Substitutions in a minibinder against a bacterial MaoC/PaaZ domain protein

The target was a bacterial MaoC/PaaZ C-terminal domain-containing protein: MLSPSEKKPSVGEALQPLDAGRIARSTLAFFGPASGDYHPIHLDIDVARSAGCDDVFAHGMLSMAYLARVLTNWVDQRQIRTLRGRFTAVTPIFGRPICSAVVTQISESSDGEQIATLELTTQLEDGTQTIFGSATVAI

The starting design was an 80-residue minibinder: MSDDDGWEVTLYRYPNEDGSGFTMELEIKQGRDRDRPARVRASFPRPADPDAPISPEEREAQLFLFREAGAERLRRGALR

Folding the sequences together gives this model.
Amino acid sequence: MLSPSEKKPSVGEALQPLDAGRIARSTLAFFGPASGDYHPIHLDIDVARSAGCDDVFAHGMLSMAYLARVLTNWVDQRQIRTLRGRFTAVTPIFGRPICSAVVTQISESSDGEQIATLELTTQLEDGTQTIFGSATVAI
Amino acid sequence: MSDDDGWEVTLYRYPNEDGSGFTMELEIKQGRDRDRPARVRASFPRPADPDAPISPEEREAQLFLFREAGAERLRRGALR
Repeated sequence: MLSPSEKKPSVGEALQPLDAGRIARSTLAFFGPASGDYHPIHLDIDVARSAGCDDVFAHGMLSMAYLARVLTNWVDQRQIRTLRGRFTAVTPIFGRPICSAVVTQISESSDGEQIATLELTTQLEDGTQTIFGSATVAI
Repeated sequence: MSDDDGWEVTLYRYPNEDGSGFTMELEIKQGRDRDRPARVRASFPRPADPDAPISPEEREAQLFLFREAGAERLRRGALR
């Protein structure tokens, strides 16, 4: 597993996973004003149920923020050149996202920067994948 | 919601061509509206102290970008 003290990764190496912890109602209550995403489906169970859900669920951008933290636990956020995430399932209230990253390529940009390409996933504690993505990071 | 429809977010960070600073950009794509991606950009100046952590200007740009992306998704009726 790649640690923060290792500066030059190899293809196939994994970063330390991020356990984001169980998402509480207060987590979502704080994220709304922090992000500006006030959609009531994330806060009001009556709205969520009228839309066909059992309960509220996490903002997609909250899930992206957890995914970004896997990278920023390793590198300074200014080294991130791209971060892409495709949402494959909602993250329910009280879910526990586990974010993982594996280096899939080391290359050089036209500017001479060394670039690590990573494959990213977020899975709930029960194994449900919620995000599949990728990133490029200057190293 | 449909988890296989290609609801997708990409964040970019790149230097401005004129050397004035950097730009962060979010690209938001939704399923069958993929040919009409939403794009939200925020630019910020090169920090006065390049050795410092993230500057207040970059943090403000990040917050603005996040809020505008959230607003755009609400305008499109997106669910998470």

At the site, the binder's first strand paired with target strand R81 to F87 through backbone hydrogen bonds. The binder's helix lay against target F31, S35 and M61 and reached the loop from G36 to H39, while binder loops met target Q77, R78 and I41. Every structure and binding effect described here was a computational prediction, with nothing measured.

Mutant 1. Following F to L at position 66, the complex was predicted to be more stable. In the binder's helix, phenylalanine had packed against target F31, S35 and M61, and leucine kept only S35 and M61. The contacts did not explain the gain, though a smaller, flexible hydrophobic side chain may have fitted more comfortably. L66 was carried forward.

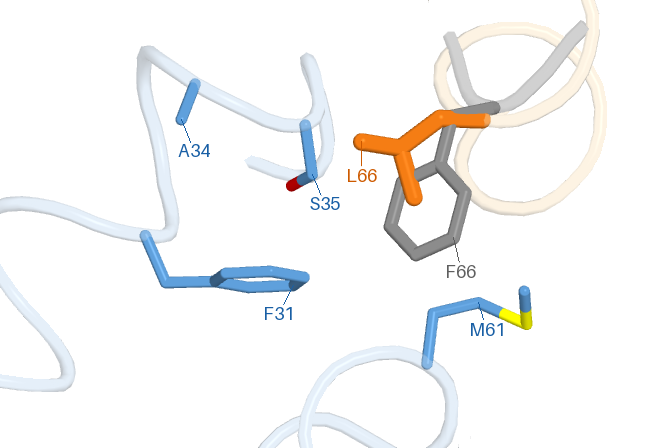
F to L at position 66, with the old side chain in gray, the new one in orange, and target F31, A34, S35 and M61 in blue. The close-ups each come from a single predicted structure, whose polar contacts are dashed; the text counts only contacts that most of the models share.

Mutant 2. Checked in silico, R to L at position 80 looked like a wash. At the binder's C-terminus, arginine had only grazed target F57, H59, G60 and V90, whereas leucine rested on target F87. The added hydrophobic contact brought no evident benefit, and R80 stayed.

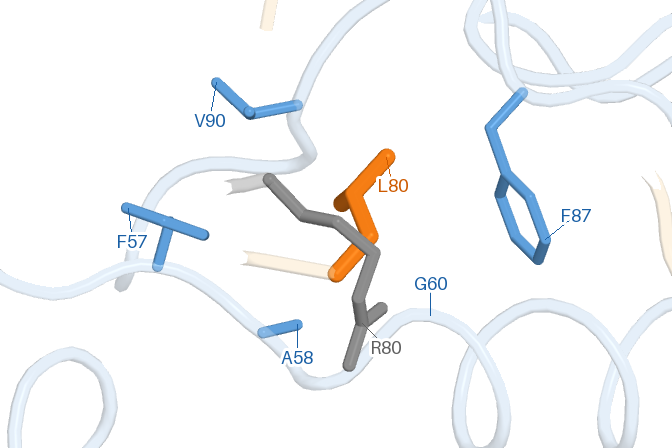
R to L at position 80 near target F57, F87 and V90, with the old binder overlaid on the new pose.

Mutant 3. The model suggested that W to M at position 7, R to K at position 73 and L to P at position 79 together tightened binding. Like tryptophan, binder M7 packed against target F87 and paired with its backbone. In the helix, K73 formed a salt bridge with target D37, which arginine had hardly reached. In the tail, P79 firmed up a marginal contact with target I41, and its backbone hydrogen-bonded to target H42. Other binder contacts also appeared, E8 with target R84, L26 with M61 and L74 with Y38, while binder A69 left M61. No substitution could take sole credit, and all three were carried forward.

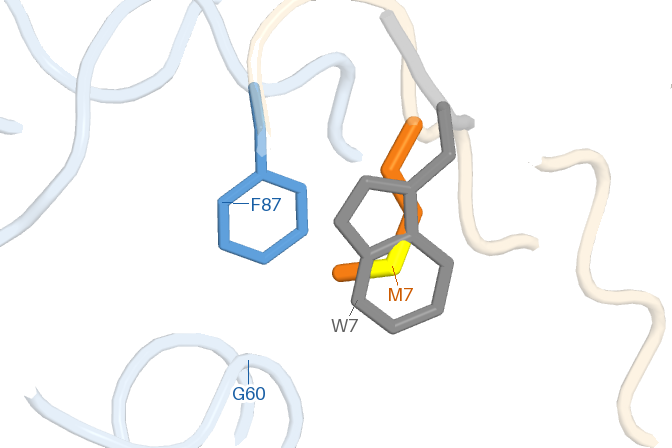
W to M at position 7, beside target G60 and F87.

Mutant 4. A binder carrying D to N at position 4, V to W at position 9 and K to Y at position 73 was predicted to bind far more weakly than the best design so far. No reliable pose emerged. Binder V9 had nestled against target M61 and M64, where tryptophan may have been too bulky, and tyrosine lacked the charge that had paired K73 with target D37. Binder D4 had been peripheral. None of the substitutions was kept.

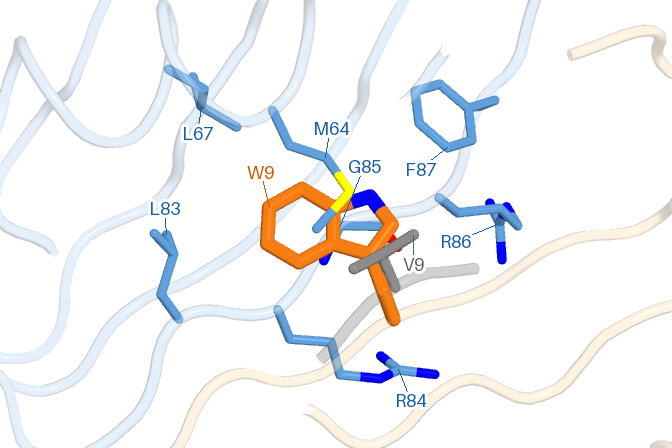
V to W at position 9, near target M64, G85 and F87.

Mutant 5. With E to W at position 8, P to D at position 50 and A to Y at position 52, the binder's modeled hold was much weaker. Binder W8 still touched target R86 but lost glutamate's packing and salt bridge with R84. In the binder's loop, Y52 leaned on target R78 in place of a backbone hydrogen bond, and D50 lost proline's faint contact there. The pose shifted, making blame hard to assign, and the mutant was dropped.

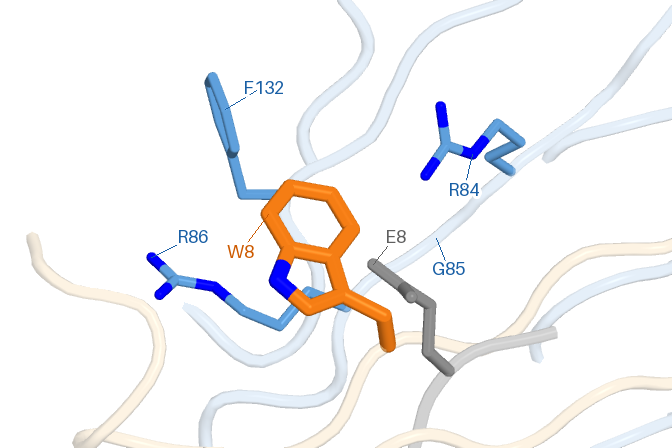
E to W at position 8, beside target R84 and R86.

Mutant 6. The binder was altered by T to E at position 10, Y to H at position 12 and I to Y at position 54, and its predicted grip loosened sharply. Binder T10 had hydrogen-bonded to target R84, Y12 had rested on target T82, and I54 on target Q77. None of the replacements held a steady contact, even glutamate, whose charge might have suited R84. The original residues stayed.

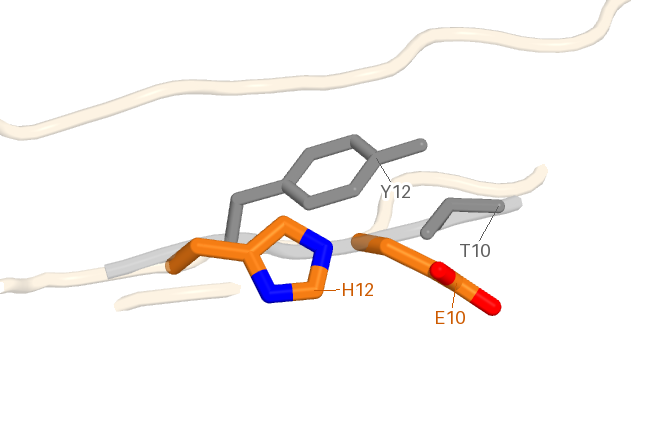
T to E at position 10 and Y to H at position 12, with the old binder overlaid on the new pose and no target residue near enough to draw.

Mutant 7. Following D to E at position 3, D to N at position 4 and R to E at position 67, the complex was predicted to be far less stable. The model could not place the binder with confidence. Both aspartates had only brushed the target, but binder R67 had donated a hydrogen bond to the backbone of target A34, which glutamate could not do. That was a plausible cause, although N4 was also present in mutant 4. The set was discarded.

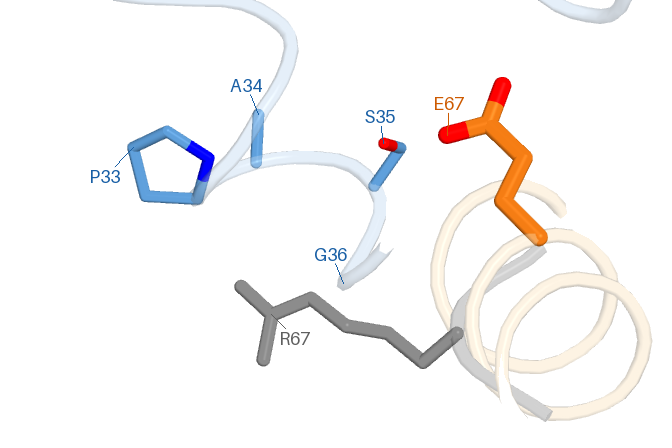
R to E at position 67 near target A34 and S35, with the mutant overlaid on the earlier pose.

Mutant 8. In silico, M to W at position 1, Q to L at position 62 and L to V at position 66 looked like a large downgrade. The binder's first residue moved from target C53 to F57 and V90. In the helix, L62 lost glutamine's hydrogen bond to target Q77, and the shorter V66 kept target S35 but no longer reached M61. These losses may have outweighed the new aromatic packing, and nothing was kept.

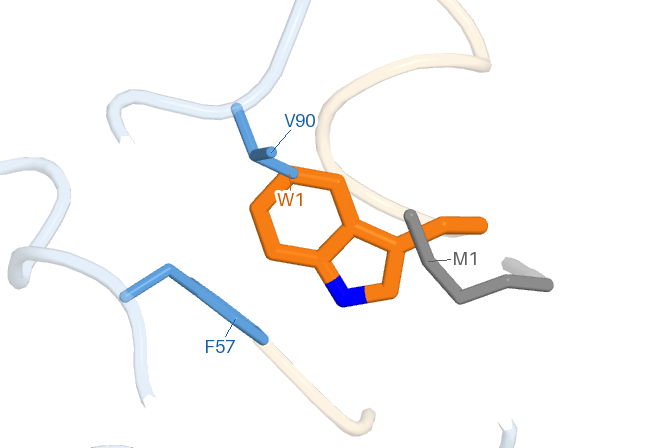
M to W at position 1 near target F57 and V90, with the old binder overlaid on the new pose.

Mutant 9. The model suggested that G to A at position 70 greatly loosened binding. This glycine in the binder's helix had only lightly touched target S35, G36 and D37, yet adding a methyl group left no trustworthy pose. Glycine may have allowed an especially favorable approach of helix to target, which a sparse set of contacts would not reveal. G70 stayed.

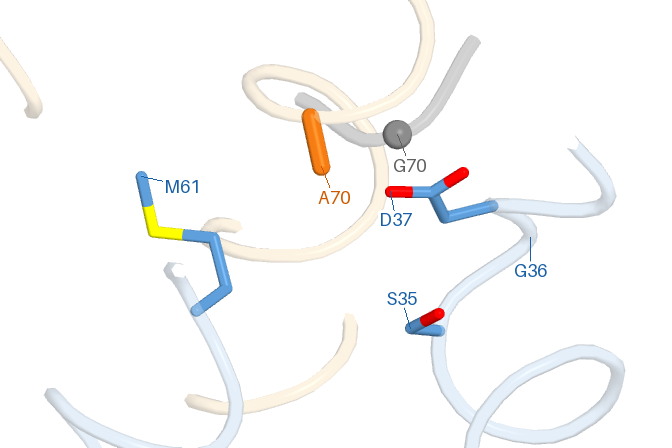
G to A at position 70, facing target S35, G36, D37 and M61.

Mutant 10. A binder carrying E to Q at position 8 roughly matched the best design so far in predicted binding. Glutamine lost the salt bridge with target R84 but still lay against R84 and R86, and binder K73 picked up a contact with target H39. The negative charge therefore seemed dispensable when the side chain's shape was preserved. E8 remained.

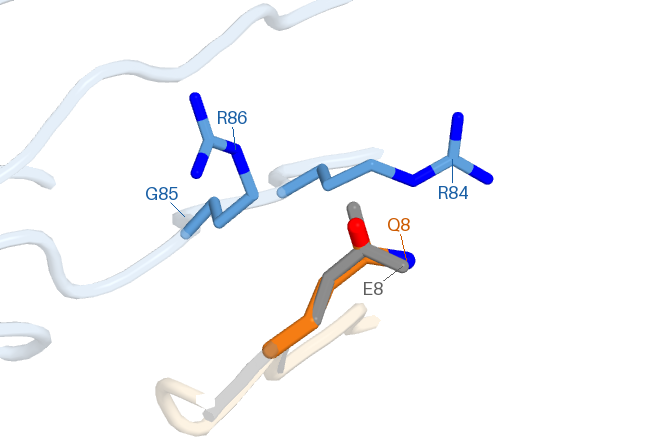
E to Q at position 8, beside target R84 and R86.

Mutant 11. With L to Y at position 26, R to H at position 67 and P to S at position 79, the computed hold was far weaker. On the binder's second strand, Y26 touched target M61 as leucine had. Binder H67 lay on target S35 and G36 without arginine's hydrogen bond to A34, and S79 lost proline's contacts with target I41 and H42. Either loss could have contributed, and the mutant was set aside.

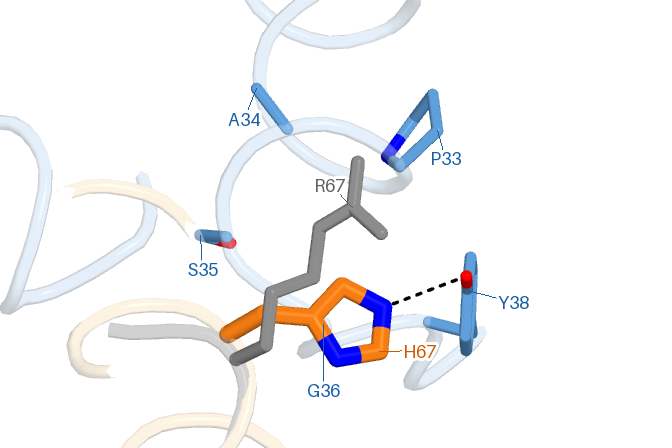
R to H at position 67, near target A34, S35 and G36.

Mutant 12. The binder was altered by L to G at position 66, and its predicted grip loosened. Glycine lost target M61 and scarcely met S35, and neighboring binder R67 lost its bond to target A34. Glycine also tends to destabilize helices. With mutant 1, this suggested that a medium-sized hydrophobic side chain suited the position, and L66 stayed.

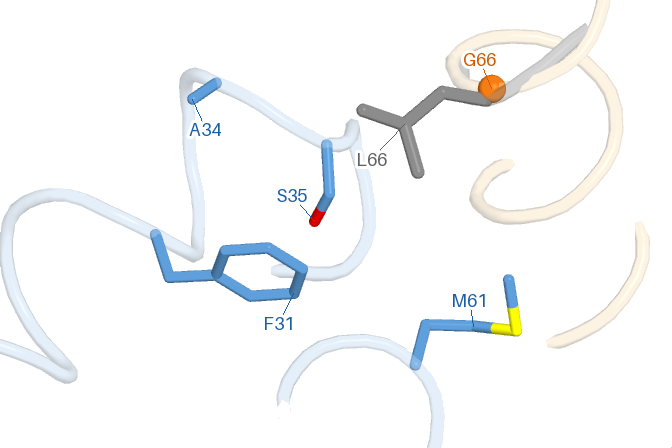
L to G at position 66, near target F31, S35 and M61.

Mutant 13. Following T to V at position 10, Y to R at position 12 and A to M at position 52, the modeled complex was about equally stable. Binder V10 packed against target R84 without threonine's hydrogen bond, while R12 left target T82 and brought a like charge near R84. Binder M52 kept the bond to target R78, which used the backbone rather than the side chain. These positions seemed to allow some variation, but the set was not adopted.

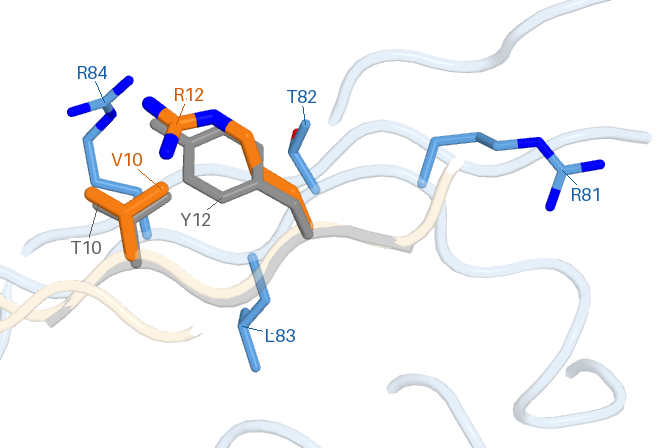
Y to R at position 12 and T to V at position 10, along target R81 to R84.

Mutant 14. Checked in silico, E to D at position 8, T to F at position 10 and R to H at position 13 looked like a downgrade. Binder D8 formed salt bridges with target R84 and R86, and F10 packed on R84 without threonine's hydrogen bond. Binder H13 removed a like charge near target R81 and bonded to the backbones of target R78 and I80. Elsewhere, binder E58 gained bonds to target Q77 and R78, while binder I54 and P79 lost packing. The added polar contacts made the result hard to explain. None of the substitutions was kept.

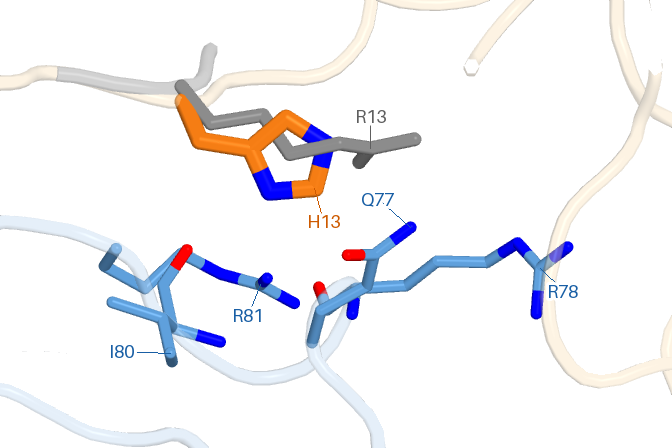
R to H at position 13, near target R78, I80 and R81.

Mutant 15. The model suggested that R to L at position 80, now on the background from mutant 3, left binding about unchanged. Arginine had no lasting contact, whereas leucine settled against target F57, G60 and F87. Binder K73 gained target H39, but binder P79 lost target I41, so the tail may simply have traded contacts. R80 stayed.

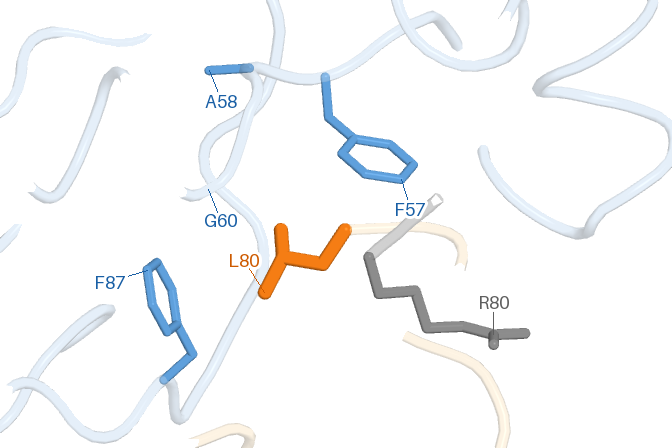
R to L at position 80, near target F57, G60 and F87.

Mutant 16. A binder carrying L to Y at position 11, G to H at position 70 and L to N at position 74 was predicted to underperform the best design so far. Binder Y11 kept its backbone pairing and added packing on target I80 and L83. Binder H70 met target S35, D37 and M61, so a side chain could fit here, at least in this combination. However, N74 lost leucine's contacts with target Y38 and H39, and binder R67, K73 and P79 also lost contacts. A disturbed helix interface was a plausible cause, and the mutant was dropped.

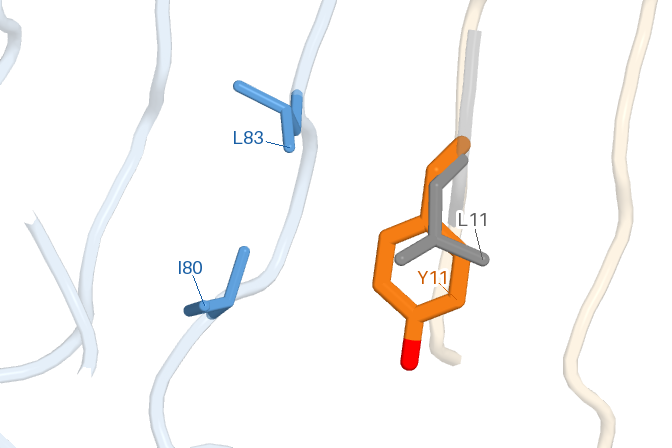
L to Y at position 11, beside target I80 and L83.

The best design overall was mutant 3, which carried M7, L66, K73 and P79 and was predicted to bind far better than the start, in a confidently modeled pose: MSDDDGMEVTLYRYPNEDGSGFTMELEIKQGRDRDRPARVRASFPRPADPDAPISPEEREAQLFLLREAGAEKLRRGAPR

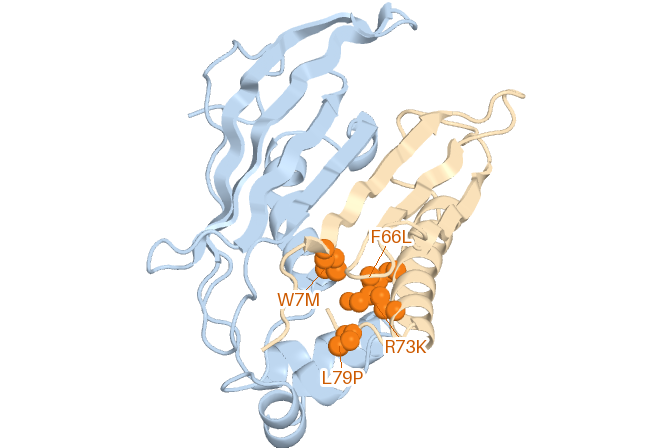
The final complex, with the target in pale blue, the binder in pale orange and the substituted side chains as orange spheres.

For this target, the predictions favored a binder strand paired through positions 7, 9, 11 and 13 with target F87, G85, L83 and R81, with compact V9 against target M61 and M64. In the binder's helix, they favored leucine at 66 and glycine at 70, the preferences best supported by single substitutions. Evidence from combined substitutions also favored M7, hydrogen-bonding Q62 and R67 for target Q77 and A34, positive K73 for D37, hydrophobic L74 for Y38 and H39, and P79 beside I41 and H42. Binder position 8 accepted a neutral side chain and position 80 a hydrophobic one. The predictions argued against glycine at 66, alanine at 70 and, less certainly, tryptophan at 8 or 9, and extra contacts alone did not ensure better modeled binding.